The target was large ribosomal subunit protein uL18: MKSNDIKKKRRLRRKLSVRKEISGTPDKPRMTVTKSLKHIYAQIIDDEQGKTLAFASTLNKDVAEKVTPKTKKIEKSKLVGAAIAKAAIEKNIKKVAFDRNGYLYHGRIKALADAARENGLEF

The starting nanobody, numbered sequentially along its chain, was: EVQLVESGGGLVQPGRSLTLSCAASGFTFTRYMMGWYRQAPGKQRELVAAIVYRDSLYADSVKGRFTISRDNAKNSIYLQMNSLRPEDTALYYCAAINSRLGIADYWGQGTQVTVSS

Folding the sequences together gives this model.
């Protein structure tokens, strides 16, 4: 079994455990994060309606315009965190339930979350 | 009137391939990030893939098996789904996400993909 396969299995177990405790509502939707080697993205989801309300990633125009080949992954994570917070506020969403999606709360995930809080999200 | 019309869903055997299409109209296509989402019975809707210009991103569960592509001349996106598995069974939705605001403005009605023996 390759190291990447072990990592994916461990994350899946963490994801299933955390998700059982977190569900979004219209008044407090769920913010979830996903990362890969190349990208990080966040979504705000109304689990009652099954709809994504907002989406931010390194592909969003506001983020991509600030990214260069030298931009570090941590800085990209901060930009995505700021972008998802701004999108949420545009939709009058201030409070979210943060779902780490099985990731540990450090590094890129923490950077995204901290930036989202700095830009007005409460969680 | 904004329309996102998915097509190409169906019943297929595990290990086979399908190509989904989404034709868009009624908005400035090139100003939007386009995405595929899916929702299986009893599960939350999840992002499958998204694309802006030539850059794309994928959910981990489909990476290496699915390919999103975009044809701005036809105002269309596609999802090539290879090596299909039963867990890929879902209603697949096309979505248009405002590239600057990050708001998912438009959704299609969905096309059903069923992977079963």
């Amino acid at each position: 079994m390759k190291s990447n396969d072990i990592k994916k299995k461990r994350r899946l177990r963490r994801k299933l455990s955390v998700r059982k405790e977190i569900s979004g509502t219209p008044d407090k939707p769920r913010m979830t994060v996903t990362k890969s080697l190349k990208h990080i993205y966040a979504q705000i989801i109304d689990d009652e309606q099954g709809k994504t309300l907002a989406f931010a990633s390194t592909l969003n125009k506001d983020v991509a315009e600030k990214v260069t080949p030298k931009t570090k992954k941590i800085e990209k994570s901060k930009l995505v965190g700021a972008a998802i917070a701004k999108a949420a506020i545009e939709k009058n969403i201030k409070k979210v339930a943060f779902d780490r999606n099985g990731y540990l709360y450090h590094g890129r995930i923490k950077a995204l979350a901290d930036a989202a809080r700095e830009n007005g999200l409460e969680f | 009137e904004v329309q996102l019309v998915e097509s190409g869903g169906g019943l297929v055997q595990p290990g086979r391939s399908l190509t989904l299409s989404c034709a868009a109209s009624g908005f400035t296509f090139t100003r939007y990030m386009m995405g595929w989402y899916r929702q299986a019975p009893g599960k939350q809707r999840e992002l499958v893939a998204a694309i802006v210009y030539r850059d794309s991103l994928y959910a981990d569960s489909v990476k290496g098996r699915f390919t999103i592509s975009r044809d701005n001349a036809k105002n269309s996106i596609y999802l090539q789904m290879n090596s299909l598995r039963p867990e890929d069974t879902a209603l697949y939705y096309c979505a248009a996400i405002n590239s600057r605001l990050g708001i998912a403005d438009y959704w299609g009605q969905g096309t059903q993909v069923t992977v079963s023996s």

Every structure and binding outcome here was predicted, and no affinity was measured.

The first mutant changed the binder's methionine 33 to isoleucine and serine 99 to alanine, and predicted affinity fell. Met33, in CDR1, had rested against the target's Phe55, Leu59 and Asn60, while Ser99, in CDR3, had shared a backbone hydrogen bond with target Lys61. The mutant could not be placed reliably, and neither change could be blamed alone. The starting sequence remained the working design.

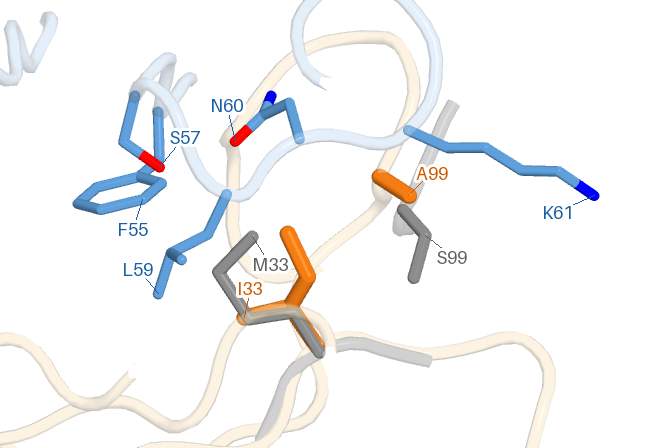
Methionine 33 to isoleucine and serine 99 to alanine, overlaid on the earlier pose near target Phe55, Leu59 and Lys61, with old side chains gray, new ones orange and target residues blue. Only one of the repeated predictions is pictured each time, with dashes for its possible hydrogen bonds; the text counts only contacts that most of the models share.

Changing leucine 57 to proline was disfavored by the calculation. This CDR2 leucine had lain against the target's His39, Tyr41 and Leu59, and with proline no dependable pose emerged. Proline has less reach and constrains the backbone, so it may have cost both packing and local shape.

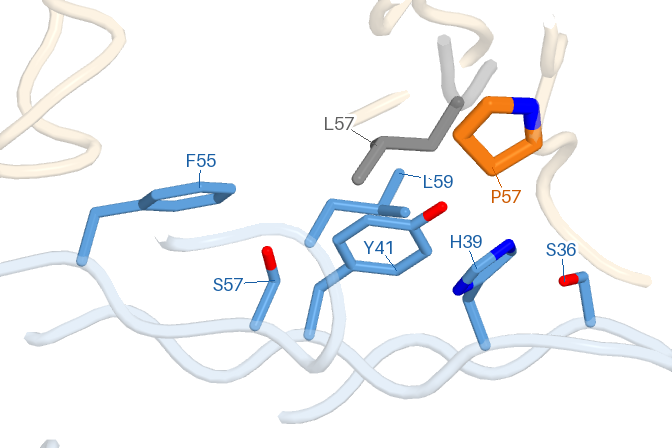
Leucine 57 to proline, beside target His39, Tyr41 and Leu59.

Four changes came together next: aspartate 55 to asparagine, serine 56 to lysine, leucine 57 to valine and arginine 100 to alanine. Predicted affinity fell. The three CDR2 residues had sat around target Leu59, and Arg100 in CDR3 had formed a salt bridge with target Glu65. Shortening Leu57 or removing that bridge could have hurt, but the new complex was too uncertain to say.

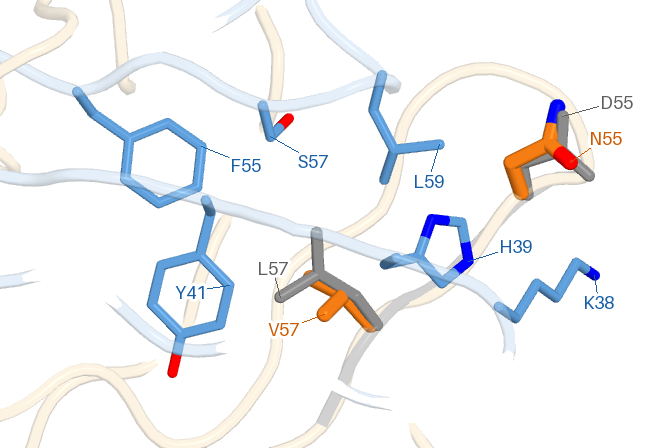
Leucine 57 to valine and aspartate 55 to asparagine, overlaid on the earlier pose near target His39, Tyr41 and Leu59.

With serine 56 to tryptophan and glycine 102 to valine, predicted affinity also dropped. Ser56 had only grazed the target's His39 and Leu59, whereas Gly102 in CDR3 had bonded backbone to backbone with target Phe55. Both replacements added bulk, so crowding was plausible, though there was no trustworthy pose to show it.

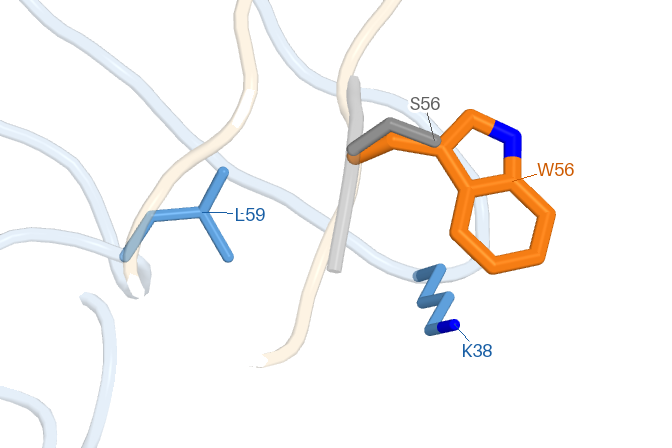
Serine 56 to tryptophan, overlaid on the earlier pose near target Lys38 and Leu59.

Valine 52 to tryptophan, made alone, was disfavored. The binder's Val52, in CDR2, had pressed against target Leu59, and the mutant found no convincing placement. The large indole ring probably needed more room than this target loop allowed.

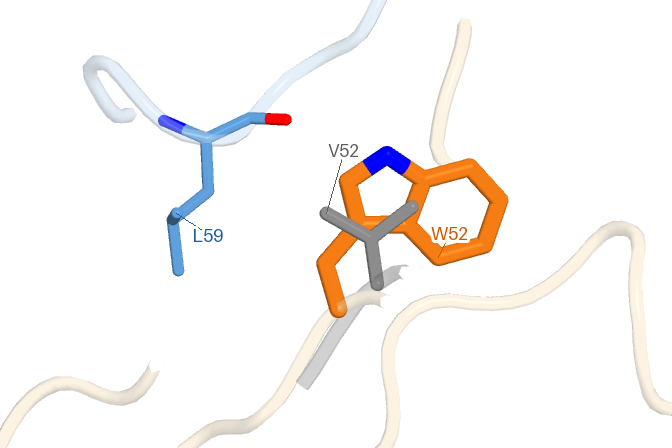
Valine 52 to tryptophan, beside target Leu59.

Another mutant changed glycine 102 to tyrosine, and its predicted affinity fell. Gly102 had hydrogen-bonded to the backbone of Phe55 in a target strand, an arrangement that brings two chains close together. The tyrosine mutant had no reliable pose, suggesting that an aromatic ring was hard to accommodate there.

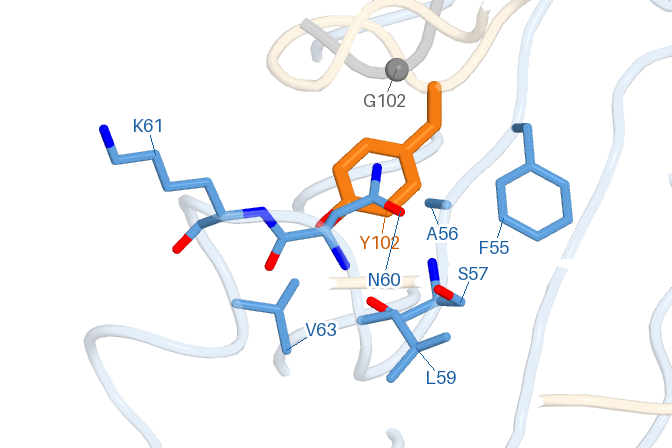
Glycine 102 to tyrosine, overlaid on the earlier pose near target Phe55, Ala56 and Asn60.

Pairing methionine 33 to valine with arginine 100 to tyrosine left predicted affinity about the same. Val33 still met the target's Leu59 and Asn60 but no longer reached Phe55. Tyr100 replaced the salt bridge to target Glu65 with a hydrogen bond and lay against that residue, Lys61 and Asp62. Gains and losses may have balanced, and neither change was kept.

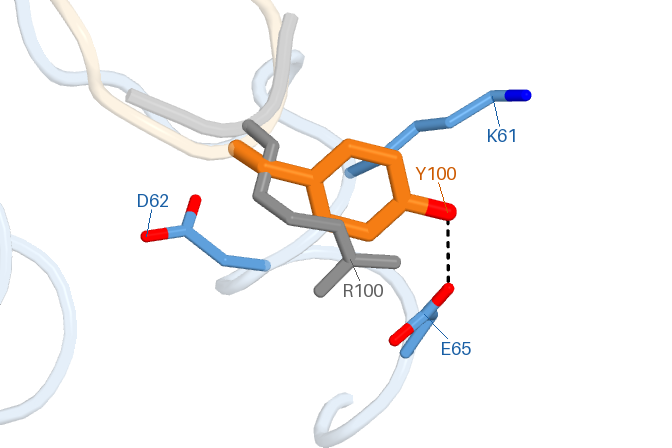
Arginine 100 to tyrosine, beside target Lys61, Asp62 and Glu65.

Valine 52 to glycine came next, and predicted affinity rose sharply. Valine had packed against target Leu59, which glycine hardly touched, while elsewhere the binder's Trp107 gained contact with target Lys51. Those contacts did not readily explain so large a gain. Perhaps removing the side chain relieved crowding or let CDR2 settle differently, which would also fit the poor result with tryptophan. This mutant became the working design.

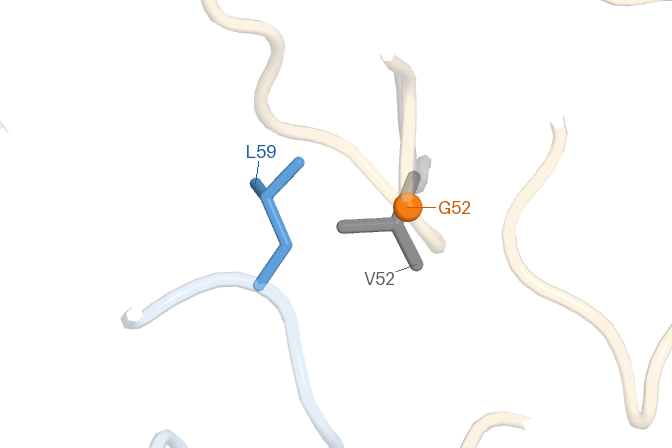
Valine 52 to glycine, beside target Leu59.

On that background, arginine 100 to histidine with alanine 104 to valine made little difference to predicted affinity. Arg100 had formed salt bridges with the target's Asp62 and Glu65, but near the like charge of Lys61. His100 gave up the bridges and that repulsion, keeping contact with Lys61 and hydrogen-bonding to Asp62. In CDR3, Val104 retained alanine's backbone bond to target Leu53 and added packing against Thr52 and Leu53. The pair was set aside.

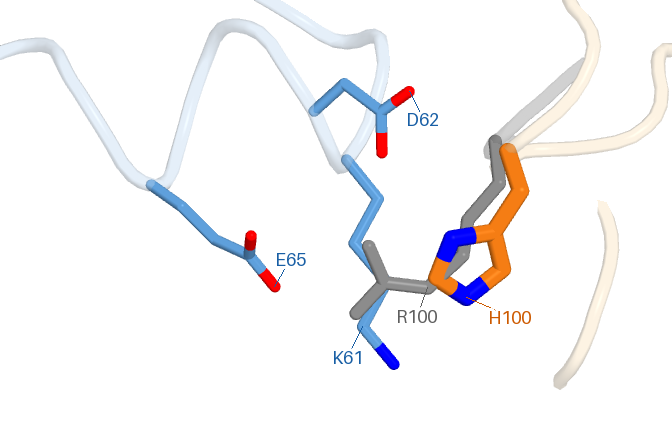
Arginine 100 to histidine, beside target Lys61, Asp62 and Glu65.

Methionine 33 to valine combined with alanine 104 to valine was favored by the calculation. Val104 again added contact with the target's Thr52 and Leu53 while preserving the backbone bond, and valine's branched side chain generally suits a strand. Val33 touched only target Leu59, giving up Phe55 and Asn60. Elsewhere, the binder's Ser99 gained a hydrogen bond to the backbone of target Lys61, and its Arg100 lost the bridge to target Asp62. Neither valine was tested alone, so the credit stayed shared, and both entered the working design.

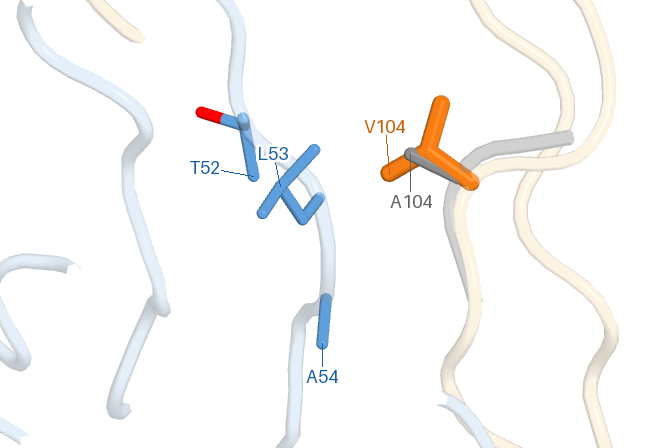
Alanine 104 to valine, beside target Thr52, Leu53 and Ala54.

A mutant carrying alanine 50 to phenylalanine, glycine 52 to tryptophan, serine 99 to asparagine and arginine 100 to tyrosine showed a steep fall in predicted affinity. The small Ala50 and Gly52 had just brushed target Leu59, while Ser99 and Arg100 had engaged the target's Lys61 and Glu65. No credible pose remained. Tryptophan at 52 was a suspect, having been disfavored alone, but the other changes could have contributed.

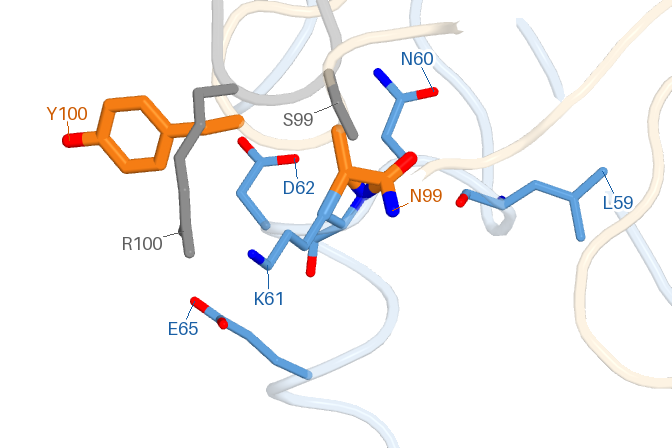
Serine 99 to asparagine and arginine 100 to tyrosine, beside target Lys61, Asp62 and Glu65.

Isoleucine 103 to glycine was strongly disfavored. This CDR3 isoleucine had leaned on Glu90 and Lys91 in a target helix, whereas glycine made only glancing contacts. The binder's Ser99 also lost a hydrogen bond to target Lys61, and its Arg100 lost both packing there and the bridge to target Glu65. The side chain at 103 therefore seemed to help position the surrounding loop.

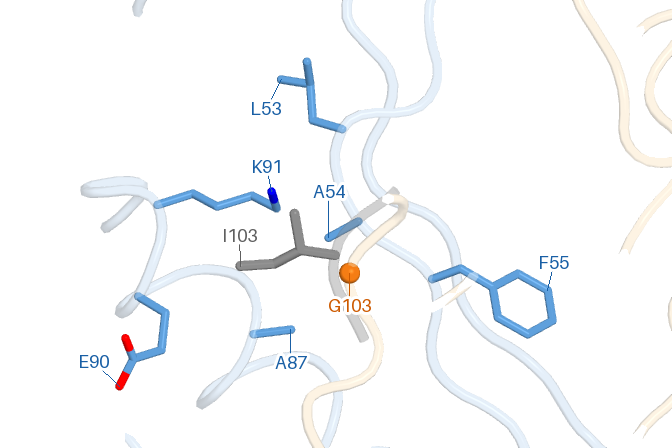
Isoleucine 103 to glycine, beside target Ala87, Glu90 and Lys91.

When isoleucine 97 to methionine was paired with glycine 102 to tryptophan, predicted affinity fell a long way. Both original CDR3 residues had engaged target Phe55, Ile97 by packing and Gly102 through its backbone. The mutant's placement was unresolved. A ring at 102 recalled the tyrosine result, although methionine's part could not be separated.

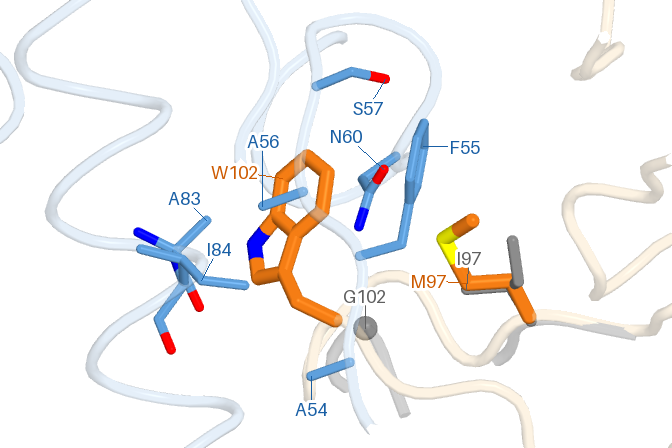
Glycine 102 to tryptophan and isoleucine 97 to methionine, overlaid on the earlier pose near target Phe55, Ala56 and Asn60.

The single change of aspartate 55 to phenylalanine lowered predicted affinity greatly. The binder's Asp55 had rested against target Leu59, and the mutant yielded no reliable complex. A hydrophobic neighbor was evidently not enough to favor a ring. The added bulk or the missing negative charge may have mattered.

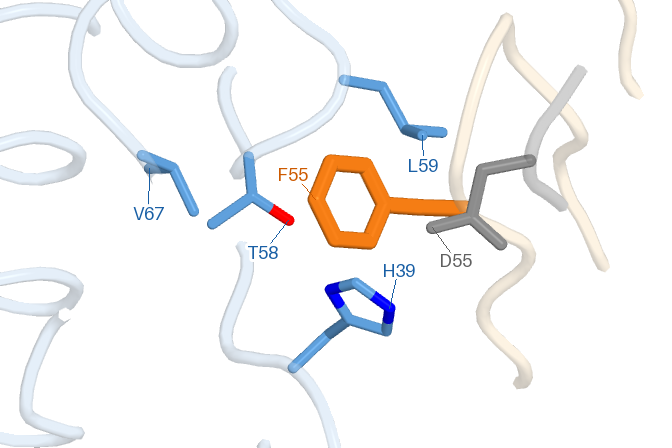
Aspartate 55 to phenylalanine, beside target His39, Thr58 and Leu59.

After leucine 101 to glycine, predicted affinity held roughly steady. Leu101, in CDR3, had only skimmed the target's Ala87 and Glu90. The backbones of binder Gly101 and Ser99 gained hydrogen bonds to target Asp62, and binder Ile103 shifted from target Glu90 to Ala87, while framework Gln44 lost a hydrogen bond to target Arg19. The leucine appeared dispensable, but the working design stayed as it was.

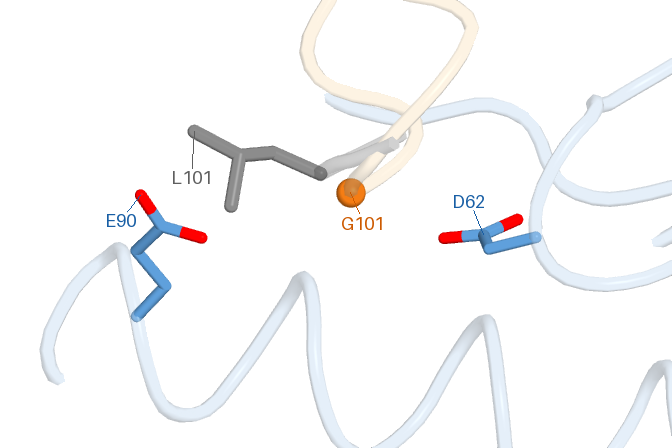
Leucine 101 to glycine, beside target Asp62 and Glu90.

Isoleucine 103 to serine was heavily disfavored by the calculation. In place of isoleucine's packing against the target's Glu90 and Lys91, serine barely reached Leu53, Ala54 and Lys91. Together with the glycine result, this suggested a need for nonpolar bulk. Even charged residues such as glutamate and lysine have hydrocarbon stems for a side chain to rest on.

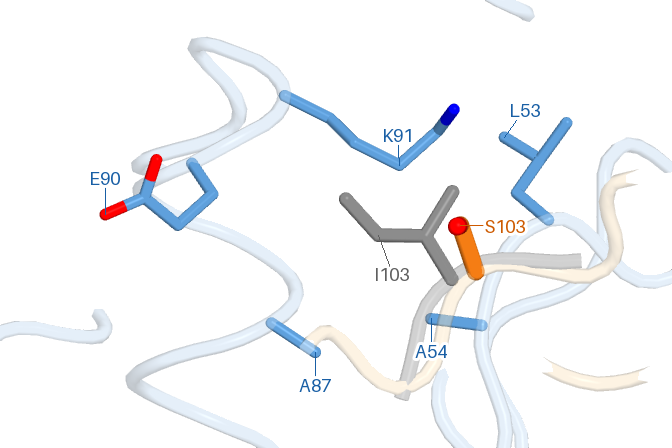
Isoleucine 103 to serine, beside target Leu53, Glu90 and Lys91.

The next mutant combined arginine 31 to aspartate, leucine 101 to threonine, glycine 102 to serine and isoleucine 103 to leucine, and predicted affinity rose. In CDR1, Arg31 had lacked a steady partner, whereas Asp31 formed a salt bridge with target Lys61. Thr101 packed against target Glu90, which leucine had only grazed. Ser102 kept the backbone bond to target Phe55, touched Ala56 and hydrogen-bonded to Asn60, apparently fitting where larger residues had not. Leu103 kept the target's Glu90 and Lys91 and added Ala87.

Elsewhere, the backbone of binder Thr30 bonded to target Lys61, and the binder's Val33 and Ala50 gained packing against the target's Asn60 and Phe55, respectively. No single change could claim the improvement, and all four were carried forward.

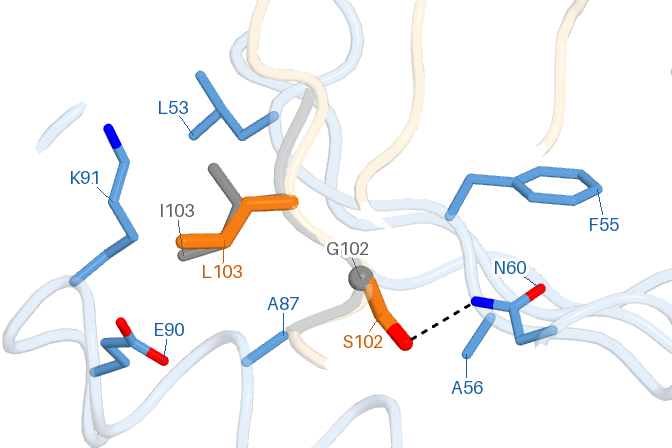
Glycine 102 to serine and isoleucine 103 to leucine, beside target Phe55, Asn60, Ala87, Glu90 and Lys91.

That mutant was the best overall, with predicted affinity far above the start. It carried Asp31, Val33, Gly52, Thr101, Ser102, Leu103 and Val104.

Its sequence was: EVQLVESGGGLVQPGRSLTLSCAASGFTFTDYVMGWYRQAPGKQRELVAAIGYRDSLYADSVKGRFTISRDNAKNSIYLQMNSLRPEDTALYYCAAINSRTSLVDYWGQGTQVTVSS

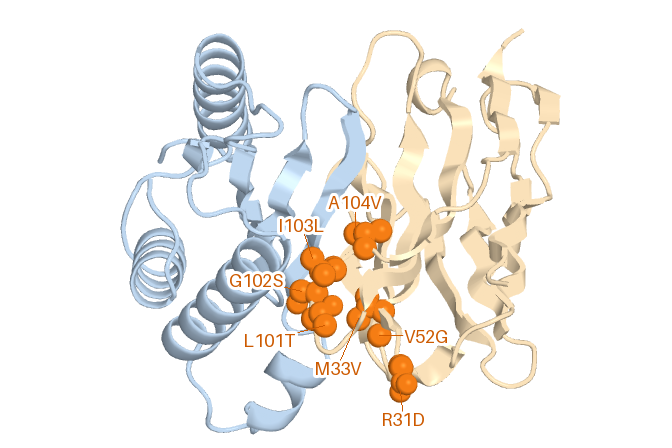
The whole final complex, with the target pale blue, the binder pale orange and side chains differing from the start shown as orange spheres.

Against this target, the predictions favored a CDR3 whose backbone at 102 and 104 paired with the target's Phe55 and Leu53. Position 102 suited glycine or serine, 103 needed an aliphatic side chain such as isoleucine or leucine against the target helix, and valine at 104 added packing. Around the target's Lys61 and Glu65, the best design offered hydrogen bonds from Ser99 and complementary charges from Asp31 and Arg100, though position 100 seemed tolerant.

Near target Leu59, the calculation preferred glycine at binder position 52, with Asp55 and Leu57 retained. In the final model, that aspartate paired with target Lys38, while the binder's Leu47, Leu57 and Ile97 covered target Phe55. Framework Tyr37 and Gln44 supplied further hydrogen bonds but were never varied. The predictions argued against aromatic rings at binder positions 52, 55 and 102, proline at 57, and glycine or serine at 103.